# Mutating a nanobody against a DUF2977 domain-containing protein

The target, a DUF2977 domain-containing protein from Anaerofustis: MMEIKYDDNNYVVGFSTLGGIDGGVAFNGEIPSDFDEFYYAYYLDNNILVKDLSKIKEKVNKEELFNELNSIYEWFVEYDNQVKQYERCSRLGIAFDKDINSLDNEAIKKQIRIKEIEKKMSN

The starting nanobody, numbered sequentially along the chain like the target: QVQLVESGGGLVQAGGSLRLACIASGRTFVIWAVAWFRQAPGKEREFVAAIGWKGDITYYGESVKGRFTISRDNAKNTVYLQMNRLKPEDTAVYFCAAALFGFGITDSESHYDFWGQGTQVTVSS

A model of the two together, with the target as the first chain:
Amino acid sequence: MMEIKYDDNNYVVGFSTLGGIDGGVAFNGEIPSDFDEFYYAYYLDNNILVKDLSKIKEKVNKEELFNELNSIYEWFVEYDNQVKQYERCSRLGIAFDKDINSLDNEAIKKQIRIKEIEKKMSN
Amino acid sequence: QVQLVESGGGLVQAGGSLRLACIASGRTFVIWAVAWFRQAPGKEREFVAAIGWKGDITYYGESVKGRFTISRDNAKNTVYLQMNRLKPEDTAVYFCAAALFGFGITDSESHYDFWGQGTQVTVSS
Repeated sequence: MMEIKYDDNNYVVGFSTLGGIDGGVAFNGEIPSDFDEFYYAYYLDNNILVKDLSKIKEKVNKEELFNELNSIYEWFVEYDNQVKQYERCSRLGIAFDKDINSLDNEAIKKQIRIKEIEKKMSN
Repeated sequence: QVQLVESGGGLVQAGGSLRLACIASGRTFVIWAVAWFRQAPGKEREFVAAIGWKGDITYYGESVKGRFTISRDNAKNTVYLQMNRLKPEDTAVYFCAAALFGFGITDSESHYDFWGQGTQVTVSS
């Protein structure tokens, strides 16, 4: 017997195959064949689980933001290496082969973007 | 890229308490649903407790309800399992598991993408 927990808008926020989920309600209707993968996209309407495709789109959008965030962190790995090289060049009195101010400006933009992405993924 | 490490296991007398921690590396752990599972020798792995990514939804296996409390500290990327009034039958290896973008929680193992190595809890009589 499946028990399903719903939020205030009747969207699925949890389910139990064993029973006993707090605030769970027994569901005796037809369980969608894709429920294990897409449970978060379903809401209850007149004892029928109805799929809301916008929830799947929302998850895809958040996955895209996650991928962007990872690429930003990869960019910072190389940026940190460039900062170390800049500092070494300064100590040795030799020219650094890139524009450190341009790199710093891009880093500031990426830091702002990181915070924006994290806020969007938390919604 | 994401690694889960359990800690806090050990030997304790019946009636005692332990607090397990699941510590994650990763920049987005705060958006993950996390669950604890356990496996006693010779038994199938069983669901213990789960917590949603906001921390506002929890679910406990029937055998631990009222004795165990799951919580999270997203600033530390850590989920805790407070285990009180421990019994010999709680003896098991405890695993934490996590689901990226899990907007809900479930007792189904297949929903959790990342698993820790496990920590041993032994409750002596």

All structures and binding outcomes described here were predicted by computer, not measured.

1. R27W/L100G/D107Y in the starting binder was expected to lower affinity for the target sharply. In that design, the initial reference, R27 of CDR1 lay against target Y73 and L100 of CDR3 against target F66. D107, also in CDR3, hydrogen-bonded to target S16 and T17 and to the backbone of T17 and L18. The variant had no reliable bound structure, so any of the three mutations could have been responsible.

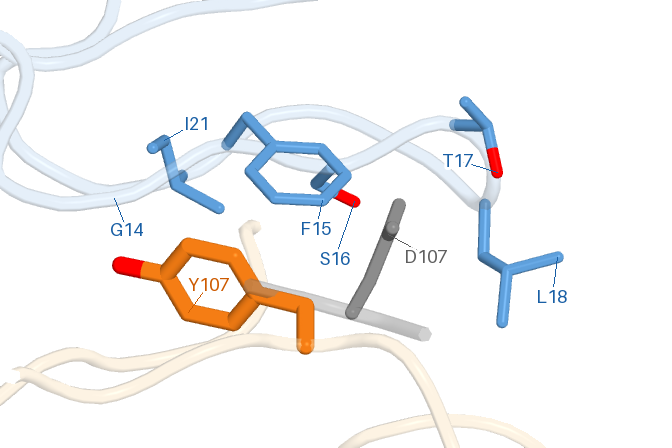
D107Y near target S16, T17 and L18, with the old side chain gray, the new one orange and target residues blue. Each close-up shows one of several predicted models, with close polar atoms joined by dashes; some don't hold up in repeat predictions, and the text doesn't count them.

2. Swapped into the reference, the CDR3 pair G102R/D107Y severely impaired predicted binding. G102 had made no steady contact, and the variant could not be placed with confidence. Suspicion fell on the recurring D107Y: a small carboxylate can accept hydrogen bonds from a loop's backbone in a way that a bulky phenol cannot easily copy.

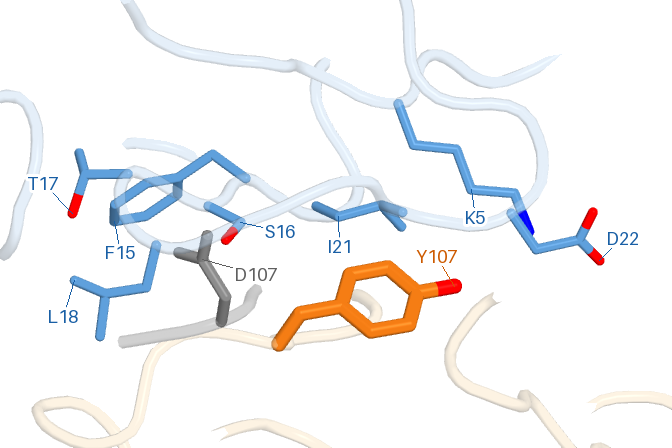
D107Y beside target S16, T17 and L18.

3. When F101L/F103E/G104P was introduced into CDR3, predicted binding was essentially unchanged. F101 had rested on target K59, K62, E63 and F66, whereas L101 touched M121. F103 had lain against target Y40, K59 and K62; E103 formed a salt bridge with K59 and a hydrogen bond to Y39. Proline, replacing a glycine that only grazed the target, met its V12, V13, G14, Y39 and Y40. Gains and losses apparently balanced, and the reference was kept.

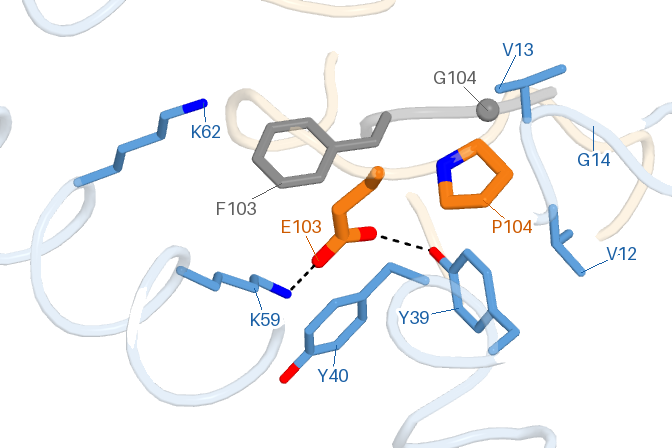
F103E and G104P with target V13, Y39, Y40 and K59.

4. With I31L/W32D/T106S made, the binder was predicted to bind worse. I31 and W32 in CDR1 had no steady contacts, but T106 in CDR3 leaned on target F15 and hydrogen-bonded to its backbone. Serine keeps the hydroxyl and drops the methyl, which may have loosened that fit. With no dependable complex to inspect, an effect on the shape of CDR1 was also possible.

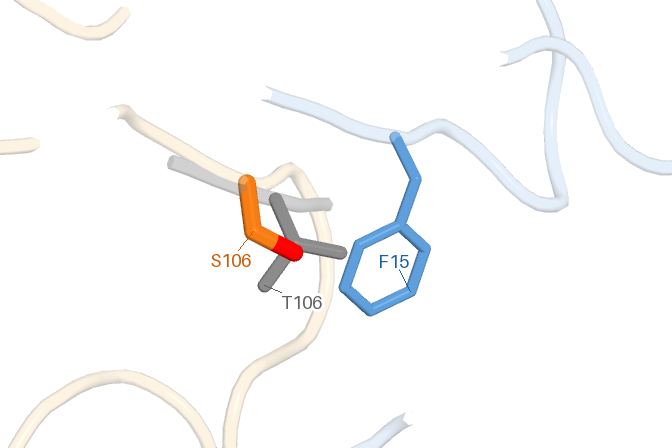
T106S next to target F15.

5. Carrying T106I/D107H, the binder was modelled as binding far less readily, and no trustworthy pose emerged. These CDR3 neighbours had gripped the target from F15 to L18, where a strand runs into a loop. Isoleucine removed the hydroxyl at 106 and histidine the negative charge at 107, plausibly undoing adjacent hydrogen bonds.

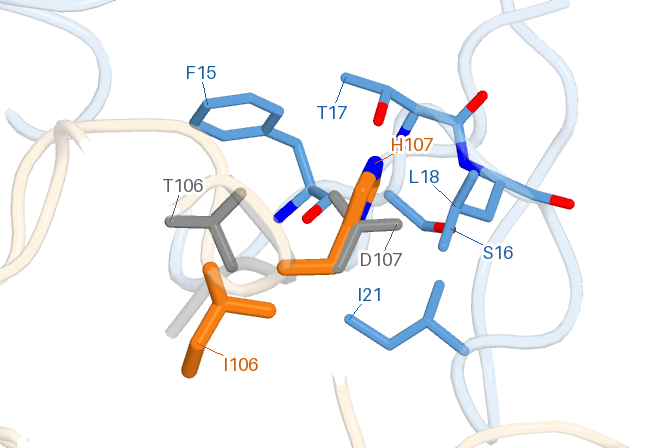
T106I and D107H laid onto the earlier design's pose, near target F15, S16, T17 and L18.

6. The R27W/D107H variant was computed to engage the target less strongly than the reference did. Its placement was uncertain, leaving it unknown whether tryptophan could take over R27's contact with target Y73, or histidine the aspartate's bonds to the target loop. The contacts did not explain why this loss was milder than the earlier ones involving D107.

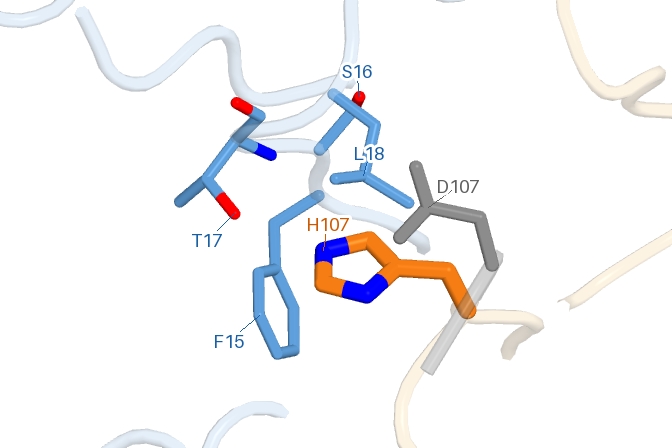
D107H alongside target S16, T17 and L18.

7. G104Q/I105V/H111Y in CDR3 was expected to lower affinity greatly, and gave no convincing complex. I105 had paired backbone to backbone with target V13 and F15, as strands do in a sheet. H111 had nestled against target F15, D36 and Y39, hydrogen-bonding to the D36 backbone. Valine can in principle keep backbone pairing, so added bulk at 104 or 111 was a reasonable, unproven suspect.

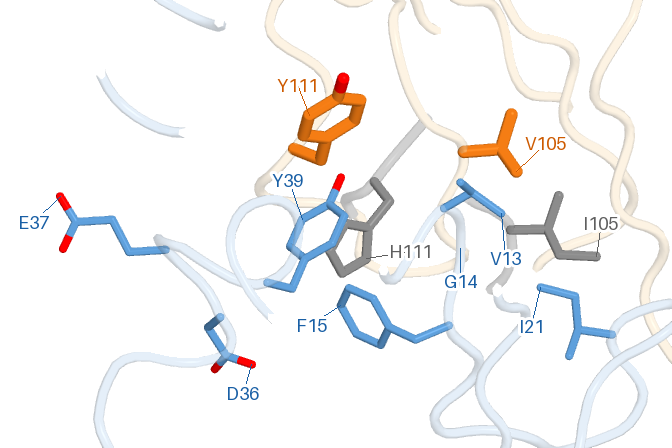
I105V and H111Y with target V13, F15, D36 and Y39.

8. Swapped into the reference, F101I/T106V strongly impaired modelled binding, leaving no reliable pose. Isoleucine replaced the ring that spanned the target's helical surface from K59 to F66. Valine is shaped like threonine but lacks the hydroxyl that could bond to the target F15 backbone. Either change might have mattered, although leucine at 101 had been tolerated in variant 3.

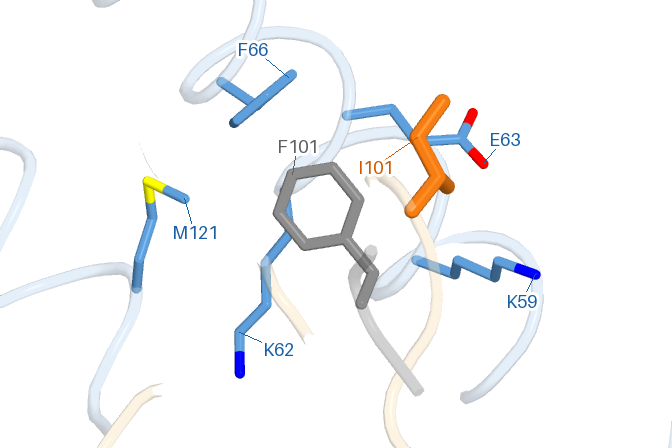
F101I facing target K59, K62, E63 and F66.

9. When L100F/F101L/S108R was introduced into CDR3, predicted binding improved. F100 kept the contact with target F66, now offering one aromatic ring to another, while the smaller L101 retained only target K59 and E63. S108 had made no steady contact, but R108 reached target F15 and T17 and formed a salt bridge with D36. That charge pairing was an appealing explanation, though it was not tested alone. This variant became the reference.

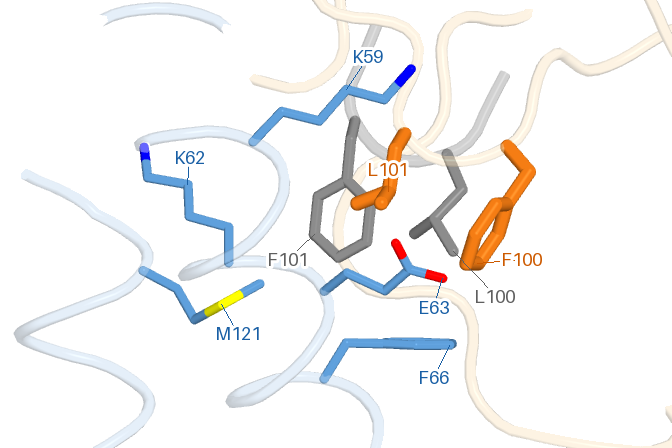
L100F and F101L against target K59, E63 and F66.

10. With F100K/F103D/D107Q made, the binder was predicted to bind much worse and had no well-defined position on the target. Charged side chains replaced the rings that had touched target F66 (from 100) and Y40, K59 and K62 (from 103). Glutamine, longer than aspartate and neutral, probably also fitted the target's T17–L18 backbone poorly.

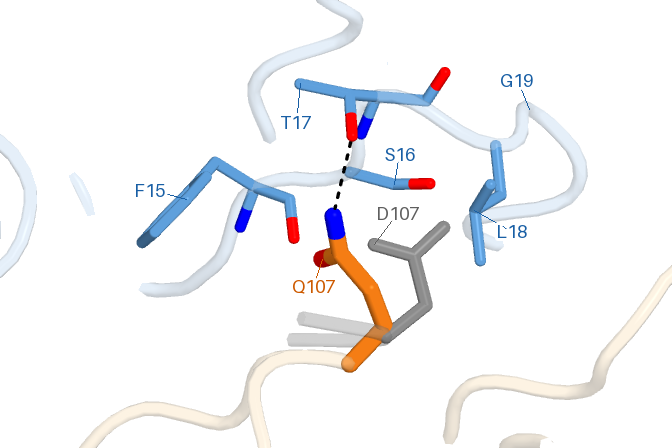
D107Q near target S16, T17 and L18.

11. Bearing F29I/D107T/R108H, the binder was modelled as binding far less readily, without a credible pose. F29 in CDR1 had only brushed target F66, so the CDR3 mutations seemed likelier causes. Threonine lacks the carboxylate that bonded to the target loop, and histidine, short and mostly uncharged, is a poor substitute for arginine opposite target D36.

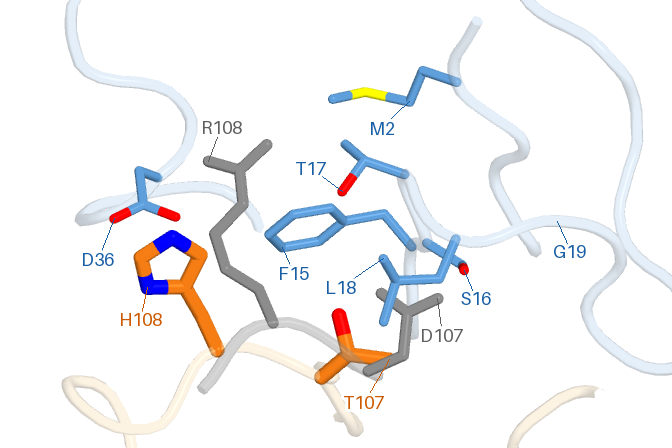
D107T and R108H with target T17, L18 and D36.

12. The V30R/T106F variant was computed to engage the target much less strongly than the reference did. V30 in CDR1 had sat against target F66 and M121, a nonpolar patch that may not suit a charge. Phenylalanine at 106 removed the hydroxyl and may have crowded target F15. Both ideas remained inferences, since the complex was not confidently modelled.

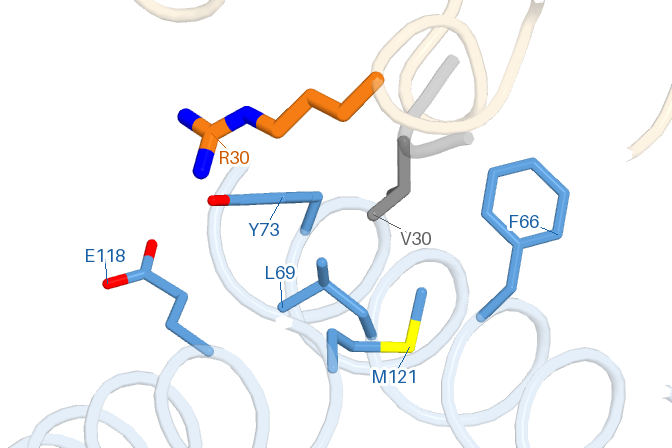
V30R laid onto the earlier design's pose, near target F66 and M121.

13. Y59Q/L101F/R108G in the binder was expected to lower affinity. Y59 in CDR2 had hydrogen-bonded to target S16 and the G19 backbone while covering S16, G20 and I21. Glutamine bonded to S16 and the G20 backbone but packed only against I21. G108 lost the salt bridge to target D36, and neighbouring D107 stopped packing against T17. Restoring F101 broadened contact with the target helices, apparently not enough to compensate.

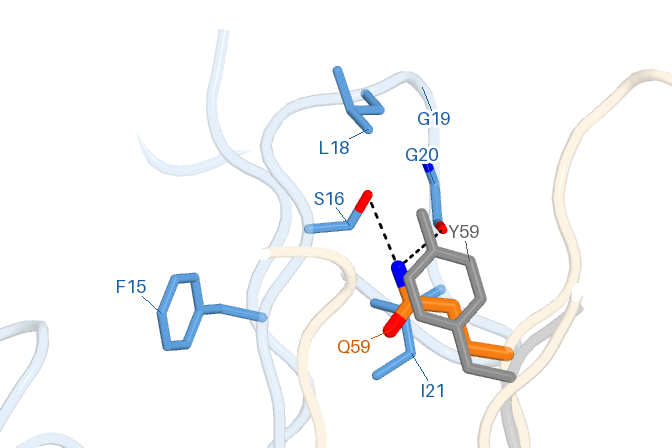
Y59Q beside target S16, G19, G20 and I21.

14. Swapped into the reference, T106R/R108I badly impaired predicted binding, and no dependable pose was found. Isoleucine could not replace the charge pairing with target D36, and an arginine two positions earlier did not rescue the design. Its long side chain probably fitted poorly where the compact threonine had met target F15.

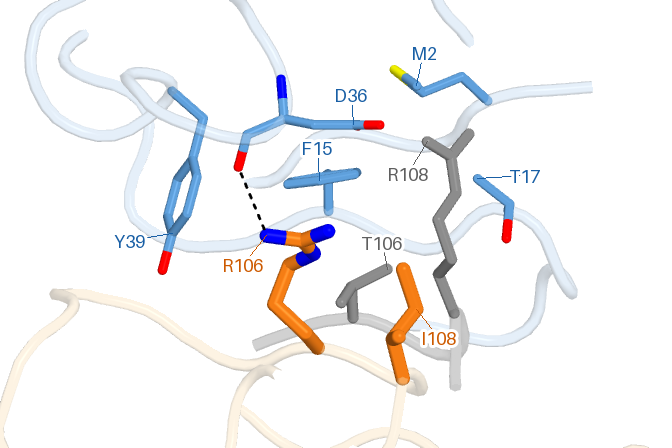
T106R and R108I with target F15, T17 and D36.

15. When F103S/H111N was introduced into CDR3, modelled binding improved. S103 exchanged the ring's packing on target Y40, K59 and K62 for a hydrogen bond to K59. N111 still touched target Y39, as histidine had, and added a hydrogen bond to it. Small polar groups seemed to suit these sites, though their separate contributions were unknown. Elsewhere, binder Q1 reached target N70, and R27 and F29 met L69, while some contacts lapsed, including T106's hydrogen bond to the target F15 backbone. This became the reference.

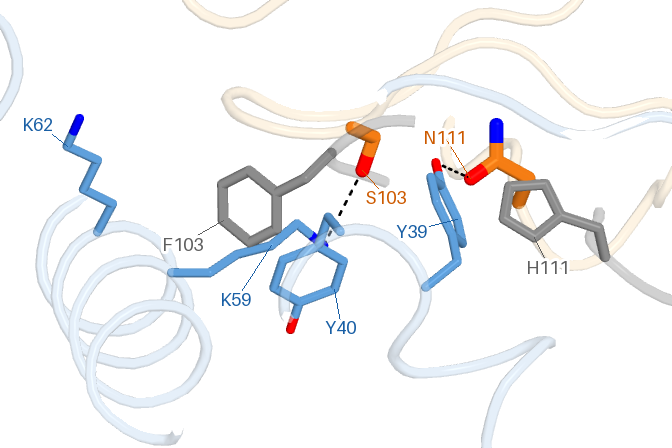
F103S and H111N near target Y39 and K59.

16. With W32N/S110R made, the binder was predicted to bind better. Position 32 in CDR1 had no steady contact before or after. S110 in CDR3 had none either, but R110 formed salt bridges with target D36 and E37. A second positive charge at this acidic patch was the likeliest source of the gain, although an indirect effect of W32N could not be excluded. Both mutations were carried into the new reference.

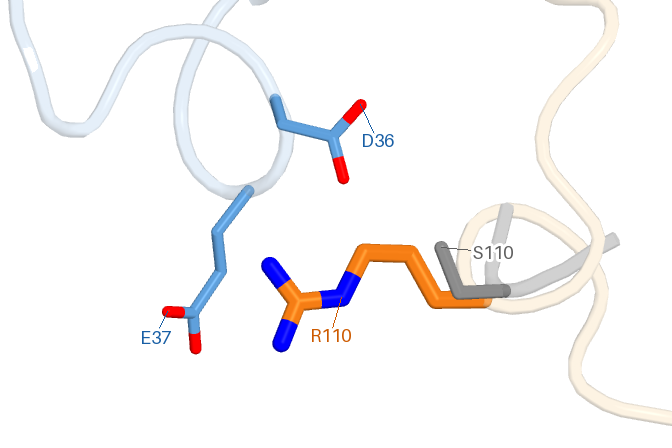
S110R opposite target D36 and E37.

17. Carrying F100Y/G104W, the binder was modelled as binding far less readily. F100 had by now settled among target K62, E63, F66 and M121, whereas tyrosine touched only F66. W104 kept the glycine's backbone hydrogen bond to target Y39 and added contact with V13, but binder R110 lost its salt bridge to D36. The extra hydroxyl and the large indole may have pushed CDR3 out of its snug fit.

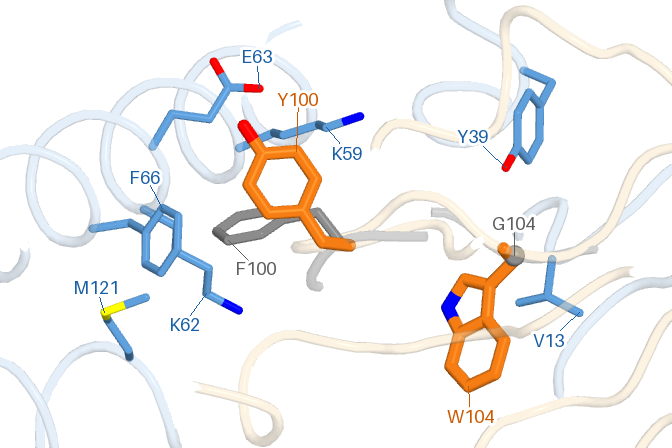
F100Y and G104W with target V13, Y39, F66 and M121.

18. The Y59Q/F100Y variant was computed to engage the target less strongly than the reference did. Q59 hydrogen-bonded to target S16 and the F15 backbone, but gave up the tyrosine's contacts with G20 and the L18 backbone. Binder D107 also let go of L18. Y100 touched target E63 and F66 but missed K62 and M121. Both mutations thus appeared to loosen the fit, and the reference was kept.

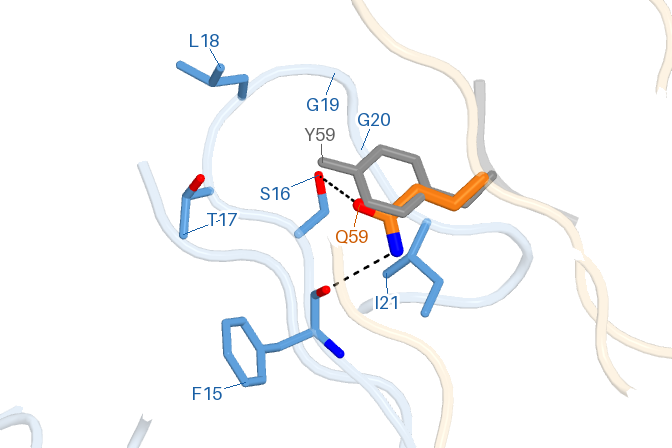
Y59Q among target F15, S16, L18, G20 and I21.

The best design overall was variant 16, carrying W32N/L100F/F101L/F103S/S108R/S110R/H111N. It had a confidently modelled interface and was predicted to bind far better than the starting nanobody.

Its sequence: QVQLVESGGGLVQAGGSLRLACIASGRTFVINAVAWFRQAPGKEREFVAAIGWKGDITYYGESVKGRFTISRDNAKNTVYLQMNRLKPEDTAVYFCAAAFLGSGITDRERNYDFWGQGTQVTVSS

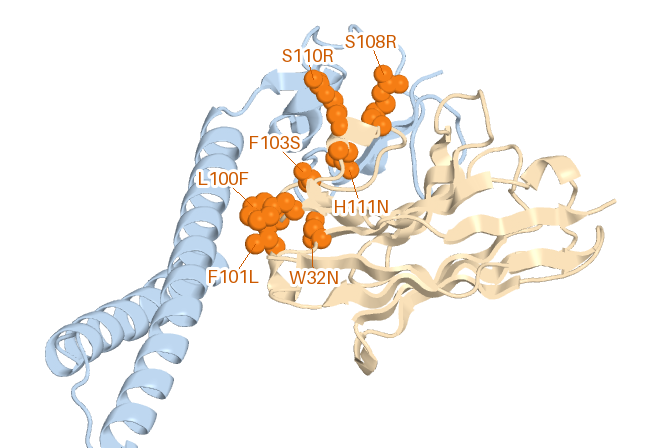
The whole final complex, with the target pale blue, the binder pale orange and side chains that differ from the start as orange spheres.

The predictions favored a binder whose CDR3 ran along the target strand, with I105 pairing its backbone to target V13 and F15, T106 resting on F15, and D107 hydrogen-bonding to T17 and L18. Every variant that replaced T106 or D107 fared worse, although always alongside other mutations. Binder Y59 covered the same target loop from CDR2, and both variants with glutamine there lost ground.

Around that core, the predictions favored arginines at binder 108 and 110 facing the acidic target D36 and E37, and small polar side chains at 103 and 111 to bond with target K59 and Y39. The target patch around F66 and M121 suited nonpolar groups: phenylalanine at binder 100, supported by F29 and V30, with leucine sufficient at 101.

The changes to avoid, on this computed evidence, were replacing T106, D107 or Y59, removing the arginine at 108, and putting charged or hydroxyl-bearing side chains against target F66. Glutamine and tryptophan at binder 104 also appeared only in much poorer variants, while the compact proline was tolerated, so that position was best kept small.